Researcher: The target is the ECF RNA polymerase sigma factor SigW from Alphaproteobacteria.

Target sequence: MRNAGRIYEELLVQQAQAGDRVAMDHLAELRGPRLLIHAARLLGDADAARDVVQDAWIEILRGLPGLREPRAFASWATRIATRRVARYIKGRVSDRAVAKMLVQESEATEPEAGPAASDARAVRAAIATLPPEQAATIALFYLEDMSVAEVAIALDIPRGTVKTRLMHARDKLKSALKGEDDA

Starting minibinder: MSEEELEEDEELVELFEKLLERVEEEKDIELLLEMMYKLLGIMSRYMKEIKESGDEEEREKLQERLRRAMSLFQRMLKIYEAFEEEEEEEE

Backbone model:
């Protein structure tokens, strides 16, 4: 299934690069929600994430004709969103000392799923306790099935940093879930 | 590209459209995945034929078939994602 979704996105990118409006719409429908979730993880603020992703999407559309490898779209588009988030955060620090609000994590809210299974909720809650960079790294790697190289591009960081973050995030998740297993 | 191959592809797209509701109701994930992979192949063939066609009317016809196939794949993907979501909730 991972291959099928990746191939389909490549097809959409190629068709969008050729000017097909329907393919462009499908590409936005496929990638847009993932960019929004990514930005929200980094910002802890869903409204700010919407604004950032709107700007990111404009830049993505403008740069799409220059993307040489359609298969690189996911990491490339995510990198644009990552940089836009960083720019947003920097602007807020310049205006006020808002950086400390980001450390408070804004209690990254789980979407209100109905009565969810306790294990799934516990896993999401454990992920929500991670620092934003670690949460984003593990989400791109495990939930979006990006390789270490792709995550490094998407987050604009070295591959070694990705590996270290994955190791630490995995350890925290094991610790958070260990109390449930041992109890 | 063989005209017979393109006719077979269009027949498969029509068949997949008819089967999709039943596949969704029966939660037949394996058949859904098989249909999705075959549909990707069909879309790739349409794209190649569009690029190679010298006849504008033929290109417009193939482009419409490609759009139909893309929309169908988008629906299949949403159904597949819904199946995965249910499995996570059941655990």
């Amino acid at each position: 299934m991972r291959n099928a979704g990746r191939i389909y996105e490549e097809l959409l990118v190629q068709q969008a690069q050729a000017g097909d409006r329907v393919a462009m719409d499908h590409l936005a429908e496929l990638r847009g929600p993932r960019l929004l979730i990514h930005a929200a993880r980094l910002l802890g603020d869903a409204d700010a994430a919407r604004d950032v992703v709107q700007d990111a999407w404009i830049e993505i559309l403008r740069g799409l004709p220059g993307l040489r490898e359609p298969r690189a779209f996911a990491s490339w588009a995510t990198r644009i969103a990552t940089r836009r988030v960083a720019r947003y955060i920097k602007g807020r620090v310049s205006d006020r000392a808002v950086a400390k609000m980001l450390v408070q994590e804004s209690e990254a809210t789980e979407p209100e799923a109905g009565p969810a299974a306790s294990d799934a909720r516990a896993v999401r809650a454990a992920i929500a306790t991670l620092p934003p960079e670690q949460a984003a790294t593990i989400a791109l790697f495990y939930l979006e099935d990006m390789s270490v190289a792709e995550v490094a591009i998407a987050l604009d960081i070295p591959r070694g940093t990705v590996k270290t973050r994955l190791m630490h995030a995995r350890d925290k998740l094991k610790s958070a879930l260990k109390g449930e297993d041992d109890a | 590209m063989s005209e017979e191959e393109l006719e077979e592809d269009e027949e498969l797209v029509e068949l997949f459209e008819k089967l999709l509701e039943r596949v969704e109701e029966e939660k037949d994930i394996e058949l859904l995945l098989e249909m999705m992979y075959k549909l990707l192949g069909i879309m790739s063939r349409y794209m190649k034929e569009i690029k190679e066609s010298g006849d504008e009317e033929e290109r417009e016809k193939l482009q419409e078939r490609l759009r139909r196939a893309m929309s169908l794949f988008q629906r299949m993907l949403k159904i597949y994602e819904a199946f995965e979501e249910e499995e996570e909730e059941e655990e």

Modeller: Every structure and binding effect discussed here is predicted by computation, not measured.

Researcher: What do M43H and Q74R do to the starting binder?

Modeller: Predicted binding is far weaker. Met43, on the binder's second helix, lies against the target's Tyr8 and Leu11. Gln74, on the third, hydrogen-bonds to target Tyr8 and the His26 backbone. The variant has no reliable pose, so its new contacts are unknown. Histidine may be too polar or arginine too long.

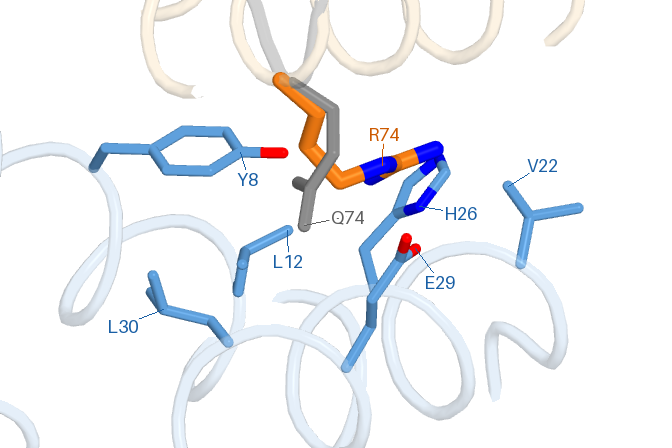
Q74R near target Tyr8, His26 and Glu29, with the old side chain gray, the new one orange and target residues blue. The close-ups each come from a single predicted structure, whose polar contacts are dashed; the text goes by what most predictions agree on, which may be fewer bonds.

Researcher: And Q74Y with E81Y?

Modeller: This variant ranks much lower, and its placement is uncertain. Tyrosine may not reproduce the hydrogen bonds of the Gln74 amide, and at position 81 it removes the negative charge that pairs with target Arg34.

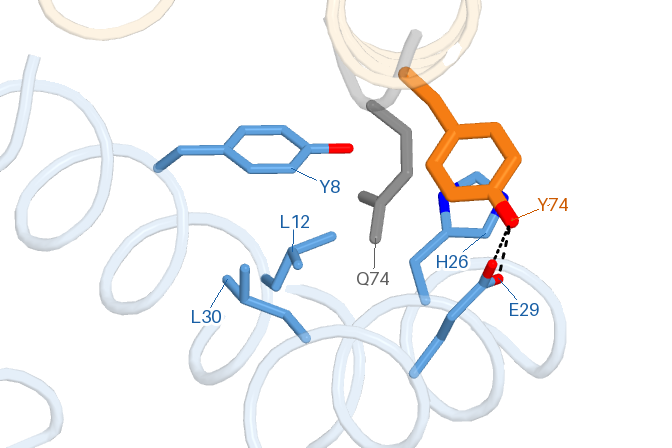
Q74Y beside target Tyr8, His26 and Glu29.

Researcher: What about L66F and L77S?

Modeller: The modelled interface deteriorates sharply, leaving no dependable pose. On the binder's third helix, Leu66 rests on target Gln15, while Leu77 only grazes target Met1, Tyr8 and Leu30. Phenylalanine could crowd the first site, or serine could weaken the helix and its nonpolar packing.

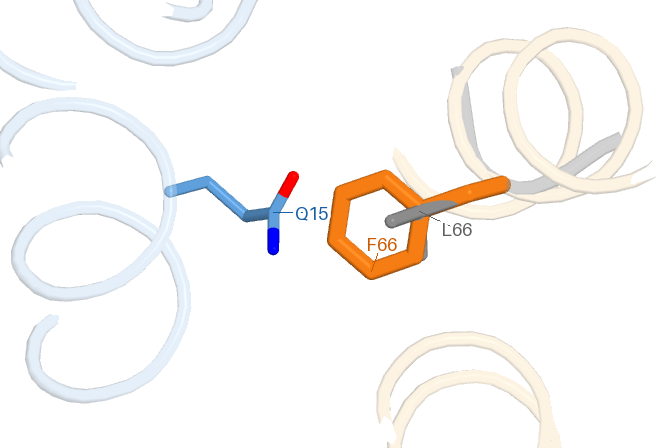
L66F next to target Gln15.

Researcher: How do Q63H and S71R fare?

Modeller: They are predicted to impair binding severely. Binder Gln63 hydrogen-bonds to target Gln15 and Asp20, and Ser71 to target His26. No convincing complex emerges with the replacements. Both are polar, but hydrogen bonds also depend on reach and angle, which a ring or a much longer chain may get wrong.

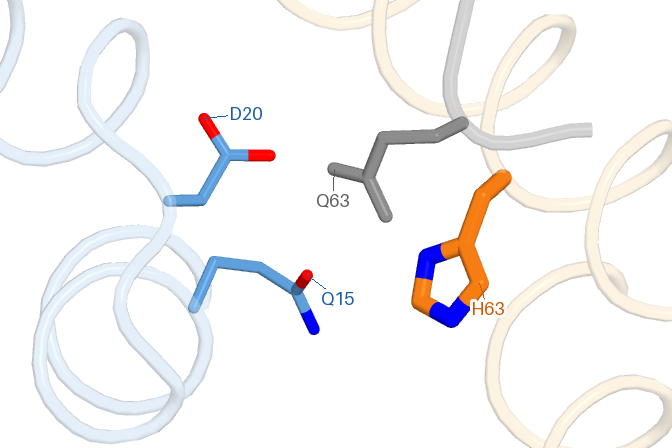
Q63H with target Gln15 and Asp20.

Researcher: What happens with Y37R alone?

Modeller: It ranks far below the starting design. Tyr37, on the binder's second helix, hydrogen-bonds to the backbone of target Met1 and covers Ala4. Arginine gives no trustworthy pose. It can donate hydrogen bonds, so I infer that the ring's shape matters, or that positive charge is unwelcome near target Arg2.

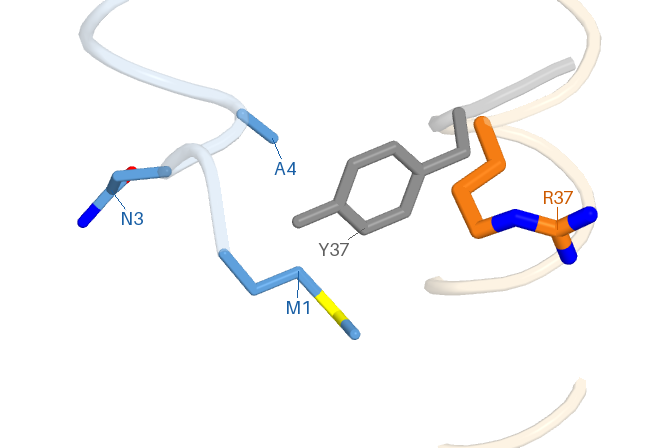
Y37R near target Met1, Asn3 and Ala4.

Researcher: Suppose M70W is combined with E81Y.

Modeller: Predicted binding is much weaker, with no settled arrangement of the chains. Binder Met70 fits against target Leu12 and Ala23, and its backbone hydrogen-bonds to Tyr8. Rigid tryptophan may be too large there, but the Glu81 salt bridge to target Arg34 is sacrificed too.

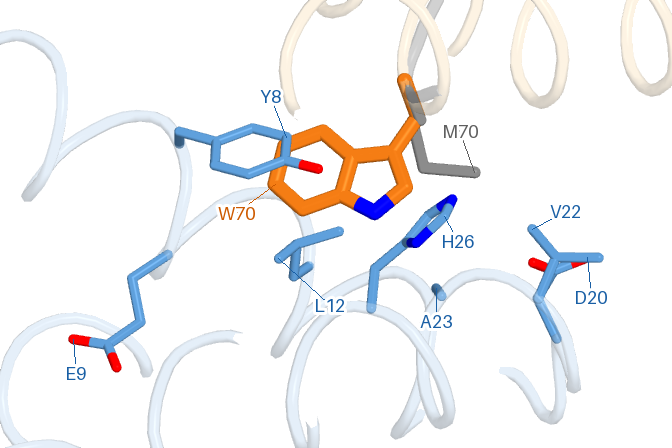
M70W among target Tyr8, Leu12, Ala23 and His26.

Researcher: And R67M by itself?

Modeller: That is predicted to diminish binding greatly. Arg67, on the binder's third helix, forms a salt bridge with target Asp20 and leans on Val22. The methionine variant cannot be placed with confidence. It could still offer valine a nonpolar surface, so the likely loss is a polar partner for the aspartate.

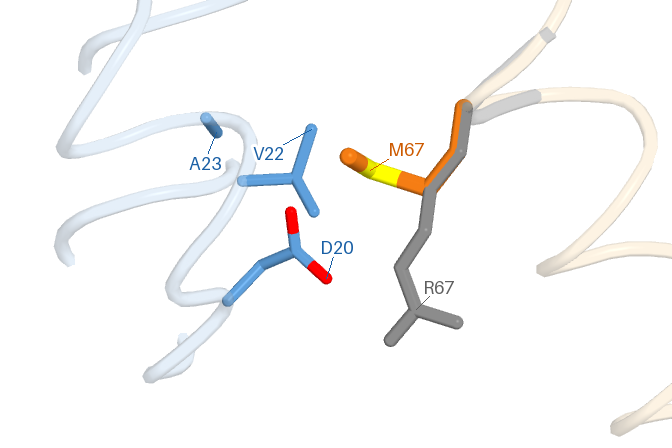
R67M beside target Asp20, Val22 and Ala23.

Researcher: What comes of M70V with L77W?

Modeller: The pair ranks far lower and yields no credible pose. Valine may fall short of target Leu12 and Ala23, which Met70 reaches, and its branching suits helices poorly. Tryptophan also adds considerable bulk where Leu77 just skims the target. Either could be responsible.

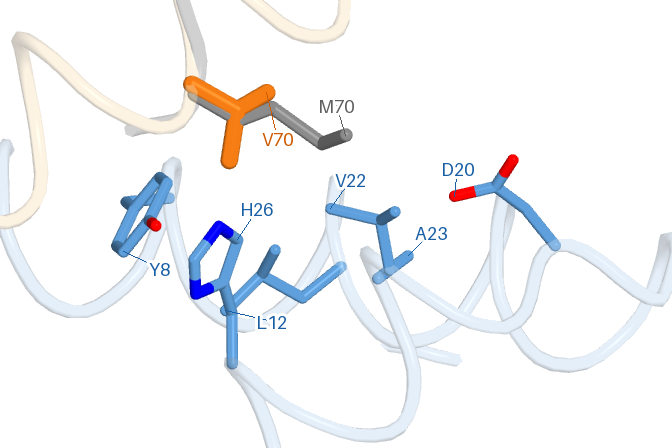
M70V near target Tyr8, Leu12 and Ala23.

Researcher: How about S44Y and Q74Y?

Modeller: The modelled interface deteriorates badly, and the binding geometry is unresolved. Ser44, on the binder's second helix, brushes target Leu11, where a ring may lack room. Tyrosine also displaces the amide that bonds to target Tyr8 and His26. Each variant replacing Gln74 has fared poorly, though always with another replacement present.

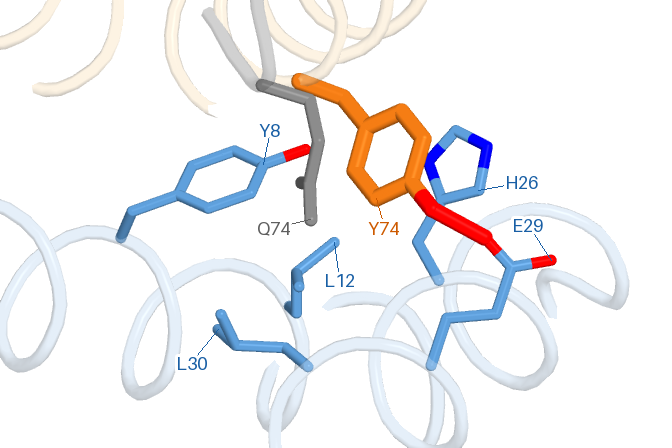
Q74Y with target Tyr8, Leu12, His26 and Leu30.

Researcher: What do E8F and E34K do?

Modeller: They are predicted to improve binding, and this becomes the best design so far. Position 8 is on the binder's first helix and position 34 on its second. Neither touches the target steadily before or after, so their contacts don't explain the gain. Removing negative charge or adding a ring might affect the binder's own fold.

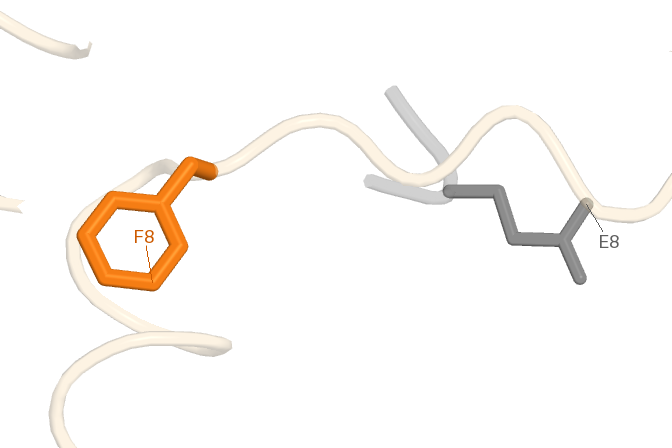
E8F, with no target residue close enough to be drawn.

Researcher: On that design, what about Q63Y and M70Y?

Modeller: Predicted binding is far weaker, with no clear docking position. Binder Gln63 gives up its amide, which bonds to target Gln15 and Asp20. Flexible Met70, nestled against target Tyr8, Leu12 and Ala23, becomes a stiff ring with a hydroxyl. Both changes could disrupt the fit.

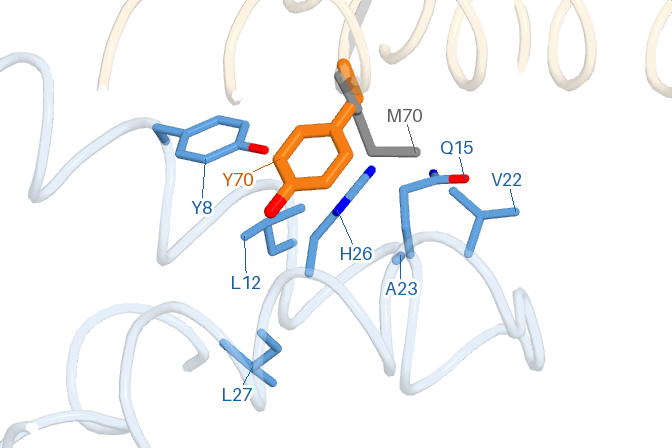
M70Y among target Tyr8, Leu12, Gln15 and Ala23.

Researcher: And M70R with F73Y?

Modeller: This ranks well below the best design so far, by a large margin, and its pose is unreliable. Arginine brings charge to the nonpolar patch under Met70. Neighbouring binder Phe73 lies against target Ala4 and Tyr8, and tyrosine adds a hydroxyl. Burying either polar group could be costly.

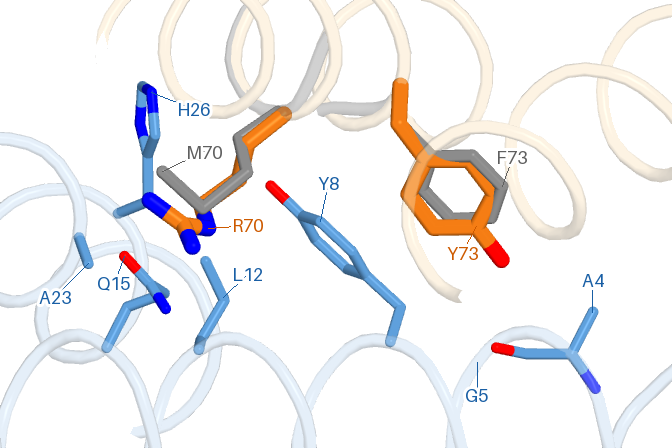
M70R and F73Y near target Ala4, Tyr8, Leu12 and Ala23.

Researcher: What does L33E do?

Modeller: It is predicted to boost binding, so it joins E8F and E34K in the best design so far. Leu33, on the binder's second helix, touches target Met1, and glutamate keeps that contact. Elsewhere, binder Met43 loses touch with target Leu11. These contacts don't account for the benefit, though negative charge may suit the vicinity of target Arg2.

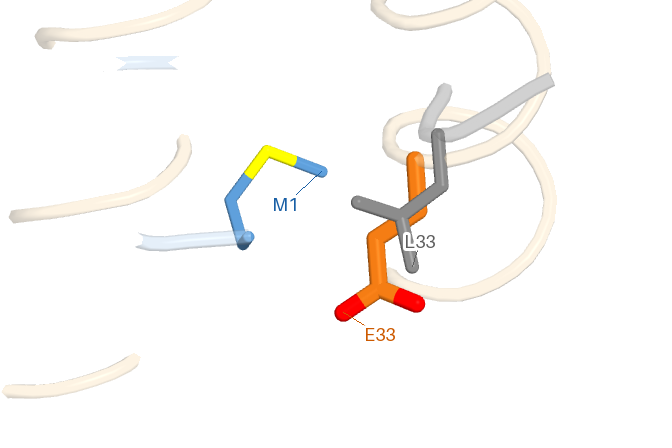
L33E beside target Met1.

Researcher: What about adding L40S and M70I?

Modeller: Binding is predicted to be severely impaired, and no firm pose remains. Leu40, on the binder's second helix, covers target Ala4, Ile7 and Tyr8, which small, polar serine is unlikely to manage. Isoleucine stays nonpolar but may not follow the contour that Met70 fills along target Tyr8, Leu11, Leu12 and Ala23.

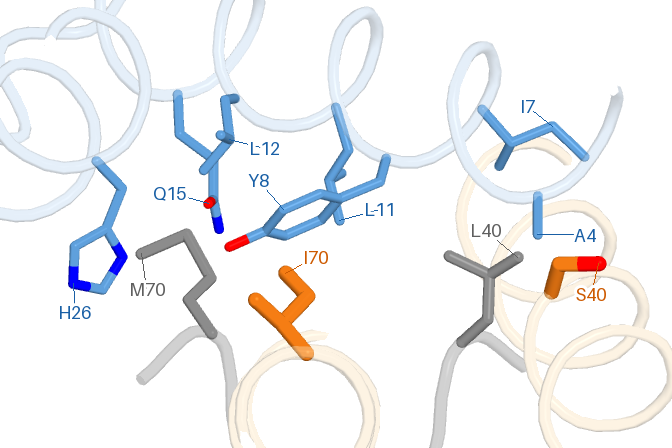
L40S and M70I with target Ala4, Ile7, Tyr8, Leu11 and Leu12.

Researcher: How do M36E and R67H fare?

Modeller: Predicted binding is stronger, and both are carried forward. On the binder's second helix, Met36 rested on target Met1, whereas Glu36 forms a salt bridge with Arg2 and touches Ala4. His67 trades arginine's salt bridge for a hydrogen bond to target Asp20 and keeps contact with Val22. Unlike methionine, it still gives the aspartate a polar partner.

Binder Glu33 and Tyr37 let go of target Met1, and Tyr37 now hydrogen-bonds to Asn3. Binder Met70 gains contact with target Gln15 and His26, while Gln63 loses its bond to Gln15. Neither replacement can be credited alone.

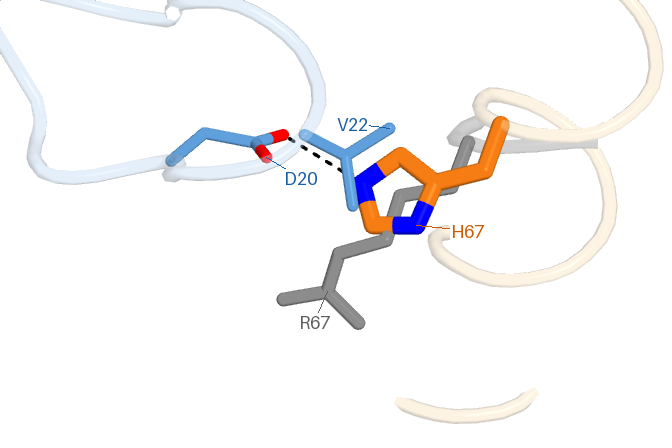
R67H with target Asp20 and Val22.

Researcher: Which design is best overall?

Modeller: The one carrying E8F, L33E, E34K, M36E and R67H. It ranks far higher than the start, and its interface is predicted with confidence.

Final minibinder: MSEEELEFDEELVELFEKLLERVEEEKDIELLEKMEYKLLGIMSRYMKEIKESGDEEEREKLQERLHRAMSLFQRMLKIYEAFEEEEEEEE

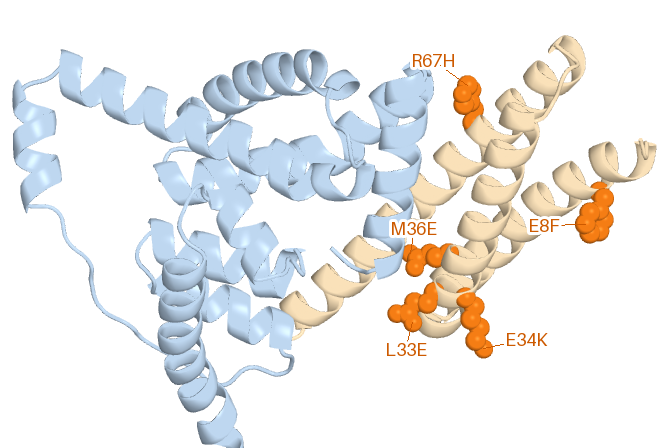
The final complex, with the target pale blue, the binder pale orange and side chains that differ from the start as orange spheres.

Researcher: What does this target want from a binder?

Modeller: The predictions favor a nonpolar centre on the binder's second and third helices. Leu40, Met43, Met70, Phe73 and Leu77 surround target Tyr8, while Met47 covers target Leu11 and Leu66 meets Gln15. Flexible methionine appears well suited to position 70, although it was only ever replaced alongside another residue.

Around that centre, they favor well-matched polar partners: binder Tyr37 for target Asn3, Gln74 for Tyr8 and His26, and Gln63 with histidine or arginine at 67 for Asp20. At the edges, binder Glu36, Glu81, Glu88 and Glu91 pair with target Arg2, Arg34, Arg124 and Arg121 respectively, and binder Lys78 pairs with target Glu29.

The clearest things to avoid, each tested alone, are arginine at 37 and methionine at 67. Paired replacements also argue against bulky rings, charge or shortened side chains in the centre. The predictions favor preserving that fit while adjusting the rim and positions outside the interface.